# Tuning a helical minibinder against a cytosolic protein from Flavobacteriia

The target is a cytosolic protein from Flavobacteriia, and the sequence used here may be a single domain of it.

Target sequence: MFKKFFKTNDSDKEIKNVPALSWKPLQSEAQLEDIKAQSNVRLQIIYKHSSSCGISSMVLRQLEKSLIEFNGRADFYFLDLLSFRSVSNEVASRFQVLHQSPQLILLKNDTVVAHDSHYDLLQLPIEKYL

The starting design is a helical minibinder of 79 residues: MSEEKKEEAAKFISFILKYLEMGGEEAIESFLRSALKSDDEKKEFYKNLSELFEYKGMPLTEEEAEEIWQIFLKMLKSQ

Predicted complex (target, then binder):
């Protein structure tokens, strides 16, 4: 019972059927140069997700709901920390943002313009940076 | 409990309430029934609460965590 309410989102076939924020997988360090370059064209949003964090699935569900109106106006990258720790380390090093989980990082014009973590990330004013 | 802890506790409670509300009144009633039958929901709440407050540099005492749980239950029942 309690696992239904606080469960991490590691059974994610339902995610395939959720209408749909257009996540791009962030799975290699090479992508970070492209993301940085693309930040000169439109806002780049990197979301770091940990399925081992008790509130991560709750944050993800609320984040997707809040970001859906920005589809097509920003690029959304999903970084699975358990599978891609080296990429996560490179994000922290290259963009000089202390690693947190879950974490949202916003890039525009080659720079980090905002970041936040845990449920506080849901309060980031995305529209301000579009 | 300090004012900073009280503000963070209110944020945590609001976050959990909002998540439960996404499941509708049936999800809230199911949670309440489950919490009355066993301590499982309370234990998971404490785990998540303690992890967050340690991350924020504001570790909670057992008494503070219990107080936050009781406030959460009271607010949930008033939904």
């Amino acid at each position: 019972m309690f696992k239904k309410f606080f469960k991490t989102n590691d059974s994610d076939k339902e995610i395939k059927n959720v209408p749909a924020l257009s996540w791009k997988p962030l799975q290699s360090e090479a992508q970070l140069e492209d993301i940085k370059a693309q930040s000169n064209v439109r806002l780049q949003i990197i979301y770091k997700h940990s399925s081992s964090c008790g509130i991560s699935s709750m944050v993800l569900r609320q984040l997707e709901k809040s970001l859906i109106e920005f589809n097509g106006r920003a690029d959304f990258y999903f970084l699975d920390l358990l599978s891609f720790r080296s990429v996560s380390n490179e994000v922290a090093s290259r963009f000089q943002v202390l690693h947190q989980s879950p974490q949202l990082i916003l890039l525009k014009n080659d720079t980090v313009v905002a970041h936040d973590s845990h449920y506080d990330l849901l309060q980031l004013p995305i529209e301000k940076y579009l | 409990m300090s004012e900073e802890k009280k503000e963070e506790a209110a944020k945590f409670i609001s976050f959990i309430l909002k998540y439960l509300e996404m499941g509708g009144e049936e999800a809230i009633e199911s949670f309440l029934r489950s919490a009355l039958k066993s301590d499982d929901e309370k234990k998971e709440f404490y785990k998540n609460l303690s992890e967050l407050f340690e991350y924020k540099g504001m570790p909670l005492t057992e008494e503070e965590a219990e107080e936050i749980w009781q406030i959460f239950l009271k607010m949930l029942k008033s939904q």

The site on the target combines a helical stretch, carrying Ile55, Met58, Val59, Arg61 and Gln62, with a segment running from Ser117 to Leu122 and the loop residue Gln100. The binder meets it with helices 1 and 3. All structures and changes in binding described here are predictions, not measurements.

Mutations are always in the binder. Each variant is built on, and compared with, the best design so far, called the parent.

## 1. Phe15Leu

Phe15, in helix 1 of the binder, nestles among the target's Ile55, Met58, Val59, Gln62, Tyr119 and Leu122. Replacing it with leucine is expected to hurt badly, and the variant has no reliable binding pose. Leucine is still hydrophobic, but it probably lacks the reach and flat surface needed to span both sides of this pocket.

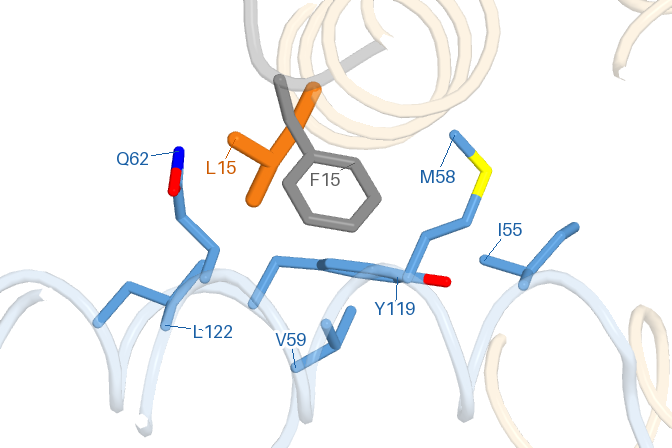
Phe15Leu beside the target's Ile55, Met58, Val59, Gln62, Tyr119 and Leu122, with the old side chain gray, the new one orange and target residues blue. Throughout, dashed lines are the polar contacts of just the one model drawn; the text goes by what most predictions agree on, which may be fewer bonds.

## 2. Lys11Leu

One helical turn earlier, the binder's Lys11 lies against the target's Tyr119. Leucine here is also expected to hurt badly, leaving the complex poorly defined. Lysine can lay its long chain along an aromatic ring while keeping its charge in water, which a short, branched side chain may be unable to mimic.

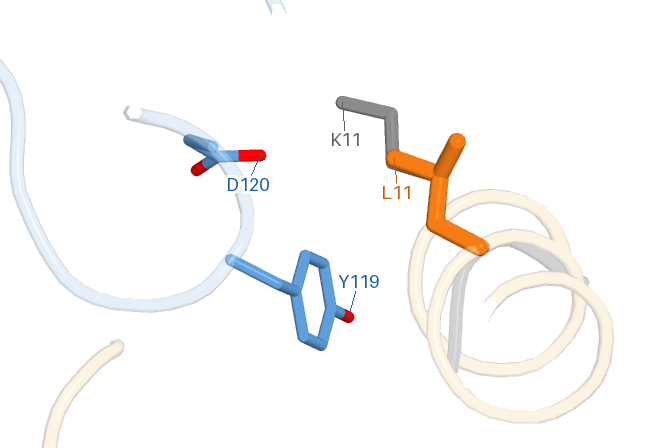
Lys11Leu overlaid on the parent's pose, near the target's Tyr119 and Asp120.

## 3. Phe15Lys

This variant puts lysine in place of the ring that sits between the target's Met58, Tyr119 and their neighbors. A large loss of binding is expected, and no convincing pose emerges. Besides removing the ring, the mutation would push a charge into a mostly nonpolar pocket, a likely additional cost.

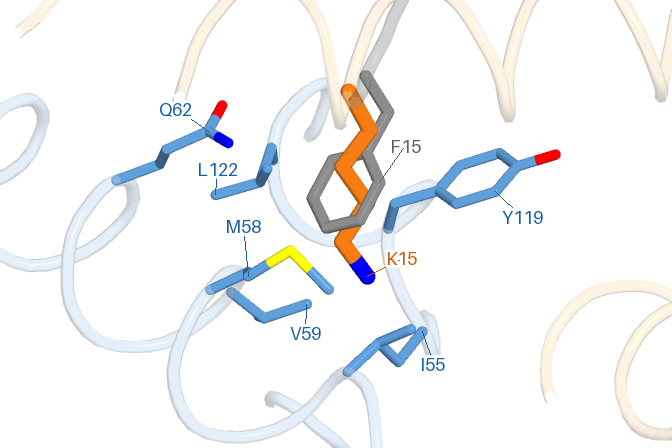
Phe15Lys overlaid on the parent's pose, among the target's Ile55, Met58, Val59, Gln62, Tyr119 and Leu122.

## 4. Tyr19Phe

Tyr19 of helix 1 rests on the target's Phe5, Met58 and Arg61, and phenylalanine removes only its hydroxyl. This is expected to hurt. The new ring keeps the same partners, and the binder's Phe15 even gains a backbone hydrogen bond to the target's Gln62, so the contacts do not explain the loss. A polar tip may simply suit a position next to arginine.

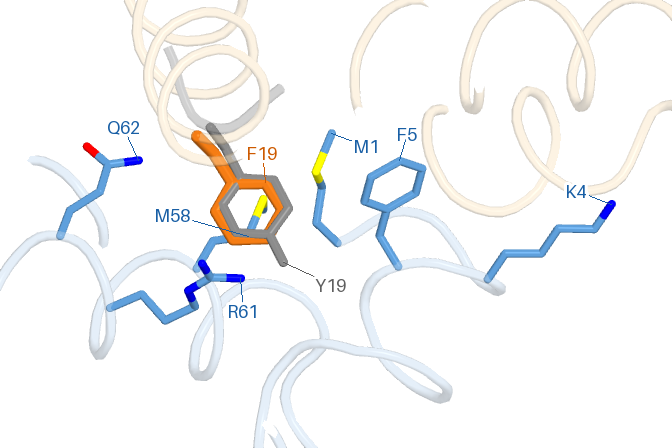
Tyr19Phe with the target's Phe5, Met58, Arg61 and Gln62.

## 5. Phe31Tyr

Phe31, in the binder's helix 2, only grazes the target's Phe5. Adding a hydroxyl is expected to hurt severely, and the binder can no longer be placed with confidence. So marginal a contact hardly accounts for that; one possibility is that the hydroxyl disturbs the binder's own packing.

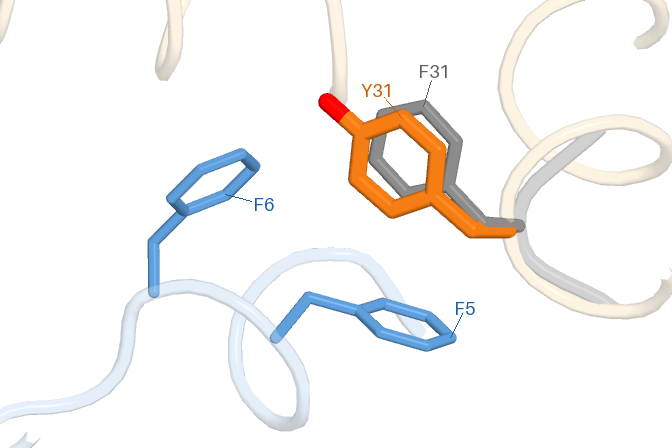
Phe31Tyr overlaid on the parent's pose, near the target's Phe5 and Phe6.

## 6. Glu41Phe

Glu41 of helix 3 hydrogen-bonds to the backbone of the target's Phe2 and leans on Phe2 and Phe5. Swapping it for phenylalanine is expected to make little difference, and the parent is retained. The pose shifts, the new ring just brushes the target's Met58, and the binder's Glu44 loses touch with Phe2. These contacts with the target's N-terminus therefore seem to contribute little.

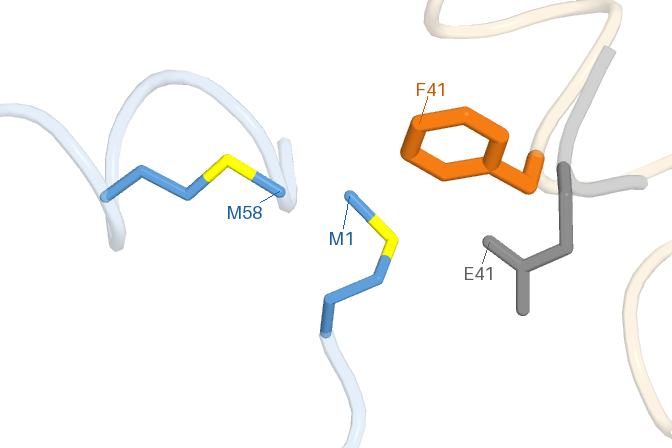
Glu41Phe near the target's Met1 and Met58, with the parent overlaid on the new pose.

## 7. Phe12Asn

The binder's Phe12 sits against the target's Tyr119, with a backbone hydrogen bond between them. Asparagine in its place is expected to hurt greatly, and no dependable pose remains. A small polar amide is probably a poor substitute for a ring against tyrosine, and asparagine is also a weak helix former.

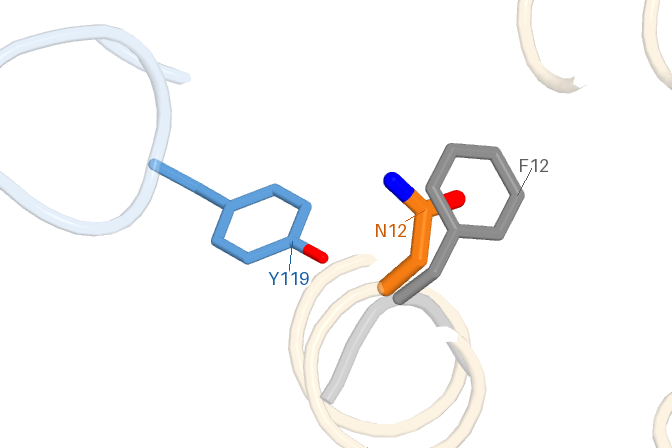
Phe12Asn overlaid on the parent's pose, beside the target's Tyr119.

## 8. Glu4Lys, Glu44Lys and Ile71Leu

Glu4 in helix 1 and Ile71 in helix 4 have no lasting contact with the target, while Glu44 in helix 3 touches its Phe2 and Phe6. Together the three mutations are expected to help, and this variant becomes the parent.

None of the new side chains engages the target steadily. The pose shifts, and the binder's Phe15 gains the backbone hydrogen bond to the target's Gln62, although that bond did not rescue variant 4. The benefit may come indirectly, through the binder's charge or internal packing, and cannot be assigned to any one mutation.

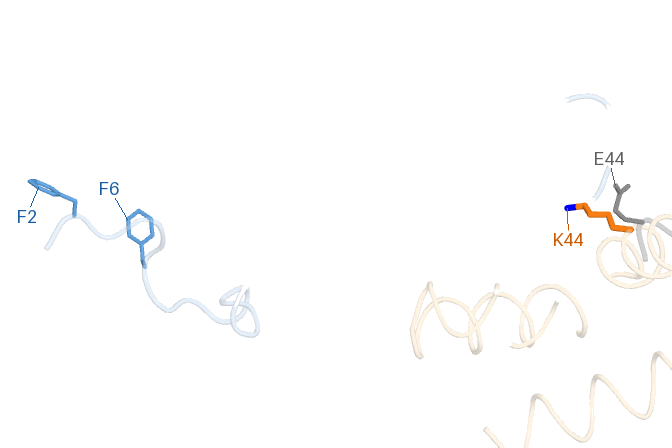
Glu44Lys with the target's Phe2 and Phe6.

## 9. Glu8Arg

Glu8 of helix 1 hydrogen-bonds to the target's Tyr119 but also lies close to the like-charged Asp120. Reversing its charge with arginine is expected to hurt badly, with no trustworthy pose. Arginine cannot accept hydrogen bonds as a carboxylate does, and the link to Tyr119 may be worth more than relief from the repulsion.

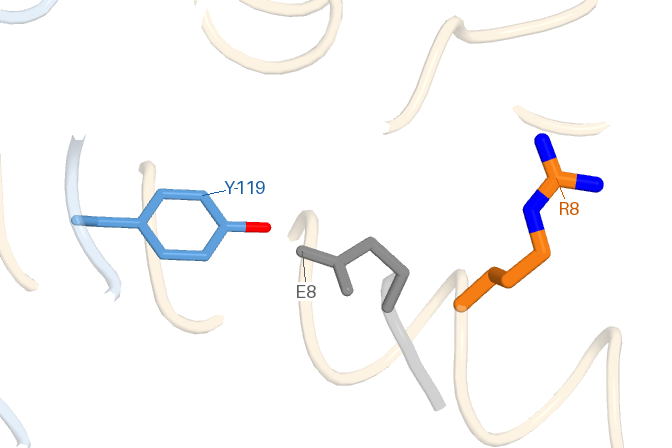
Glu8Arg overlaid on the parent's pose, beside the target's Tyr119.

## 10. Phe15Met, Leu52Met and Tyr55Leu

Phe15 fills the pocket beside the target's Met58. In the binder's helix 3, Leu52 touches the target's His118 and Tyr119, while Tyr55 rests on His118 and Gln100 and hydrogen-bonds to the latter. The combination is expected to hurt heavily and yields no well-defined complex. Losing the ring at 15 is a plausible cause given the earlier variants, but the Gln100 bond is forfeited too, and the effects cannot be separated.

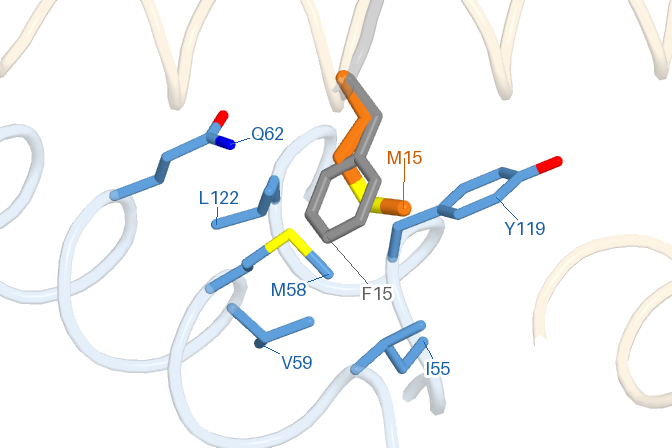
Phe15Met overlaid on the parent's pose, among the target's Ile55, Met58, Val59, Gln62, Tyr119 and Leu122.

## 11. Phe15Ala, Tyr19Lys and Leu52Met

Here the pocket residue Phe15 changes along with Tyr19, which now lies on the target's Met58 and Arg61, and Leu52, which meets its His118 and Tyr119. Again the mutations are expected to hurt a great deal, and the pose is uncertain. Alanine would leave the pocket nearly empty, and lysine would bring positive charge toward Arg61. Either could contribute, and the role of Leu52Met remains unknown.

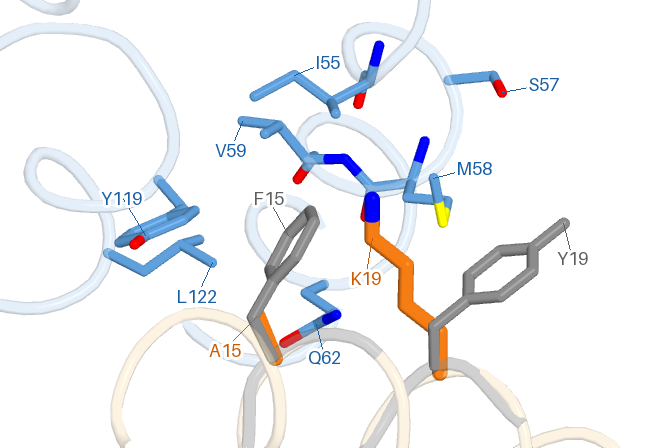
Phe15Ala and Tyr19Lys overlaid on the parent's pose, with target residues including Ile55, Met58, Gln62 and Tyr119.

## 12. Glu8Arg, Lys11Phe and Tyr19Arg

All three positions are in helix 1: Glu8 and Lys11 contact the target's Tyr119, and Tyr19 covers its Met58 and Arg61. This set is expected to hurt sharply, and no credible pose is found. Glu8Arg was very damaging alone, so the result says little about the other two mutations.

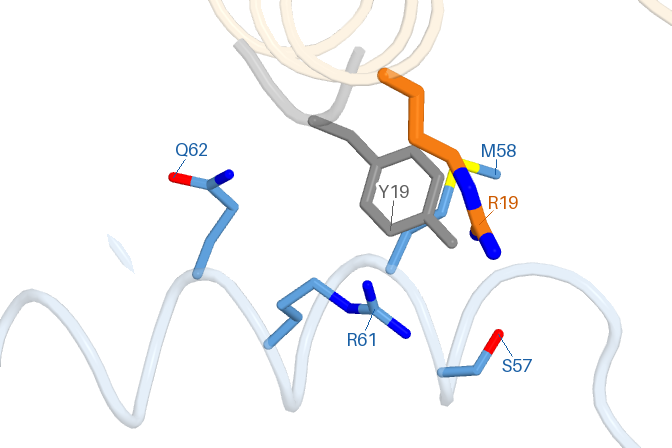
Tyr19Arg with the target's Ser57, Met58, Arg61 and Gln62.

## 13. Gly23Glu

Gly23, at the end of the binder's helix 1, makes no persistent contact with the target. Glutamate here is expected to help, and the mutation is carried forward. The new carboxylate forms a salt bridge with the target's Arg61. That pairing is the likely source of the gain, since it extends the interface without sacrificing an existing side chain.

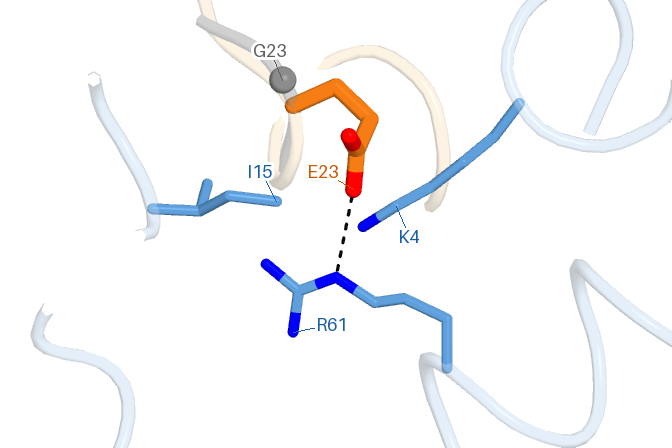
Gly23Glu near the target's Arg61, Lys4 and Ile15, with the parent overlaid on the new pose.

## 14. Leu52Thr

In the current parent, Leu52 of helix 3 touches only the target's Tyr119. Shortening it to threonine is expected to help, giving a new parent. The pose shifts so that Thr52 meets both His118 and Tyr119, and the binder's Glu23 now lies against the target's Arg61 as well as pairing with its charge. A smaller, partly polar side chain may let the binder settle more snugly.

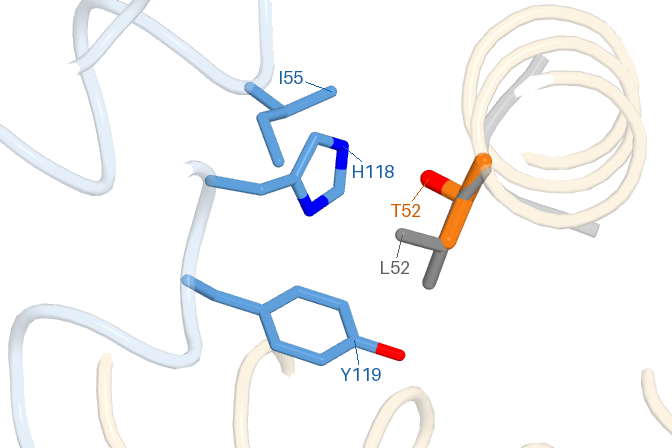
Leu52Thr with the target's Ile55, His118 and Tyr119.

## 15. Asn48Tyr

Asn48, a turn away in helix 3, rests on the target's Ile55. Enlarging it to tyrosine is expected to hurt. The ring contacts the target's Gly54 and Met58 instead of Ile55, which suggests that it is too bulky for the original spot and finds a less useful one.

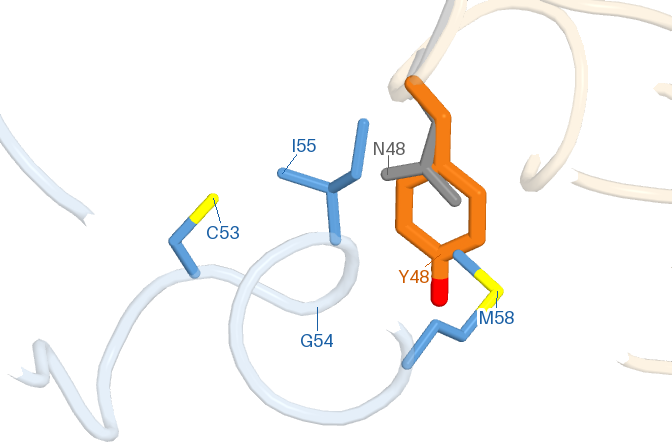
Asn48Tyr with the target's Cys53, Gly54, Ile55 and Met58.

## 16. Phe12Ser

The binder's Phe12 still lies against the target's Tyr119. Serine in its place is expected to hurt greatly. Ser12 keeps a contact with Tyr119, but the pose shifts. As with asparagine, a small polar residue probably cannot supply the ring's surface, whether against the tyrosine or within the binder.

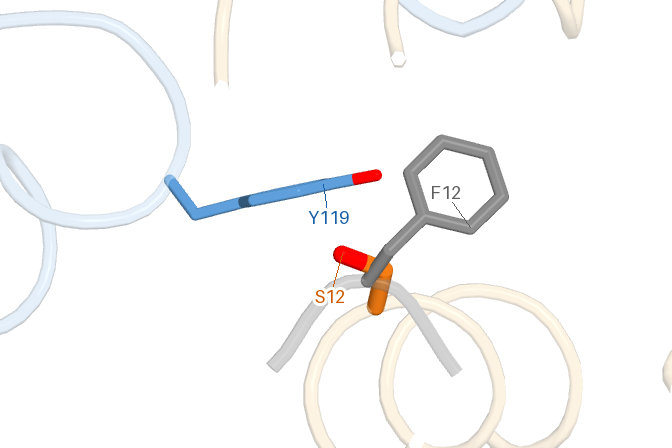
Phe12Ser beside the target's Tyr119.

## The final design

The best design is variant 14, which carries Glu4Lys, Gly23Glu, Glu44Lys, Leu52Thr and Ile71Leu. It is predicted to bind far better than the starting design, with a confidently modelled interface.

Final sequence: MSEKKKEEAAKFISFILKYLEMEGEEAIESFLRSALKSDDEKKKFYKNLSETFEYKGMPLTEEEAEEIWQLFLKMLKSQ

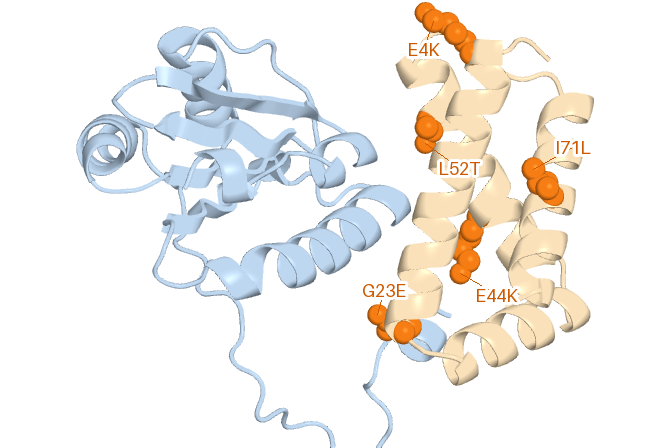
The final complex, with the target pale blue, the binder pale orange and side chains that differ from the start shown as orange spheres.

## What this target wants from a binder

The predictions favor an interface anchored by helix 1, with phenylalanine at 15 filling the pocket between the target's Ile55, Met58, Val59, Gln62, Tyr119 and Leu122. Around the target's Tyr119, they favor a ring at binder position 12, lysine at 11 and a hydrogen-bonding glutamate at 8. Toward the target's Arg61, they prefer tyrosine over phenylalanine at 19 and a salt-bridging glutamate at 23.

On helix 3, modest side chains fare better: asparagine at 48 against the target's Ile55, and threonine at 52 against its His118 and Tyr119. The binder's Tyr55 hydrogen-bonds to the target's Gln100 and its Lys56 pairs with Asp120, though neither was tested alone. Contacts with the target's N-terminus appear dispensable.

The predictions argue against removing the rings at binder positions 12 and 15, placing arginine at 8 or leucine at 11, adding bulk at 48, and giving Phe31 a hydroxyl, even though it lies almost outside the interface.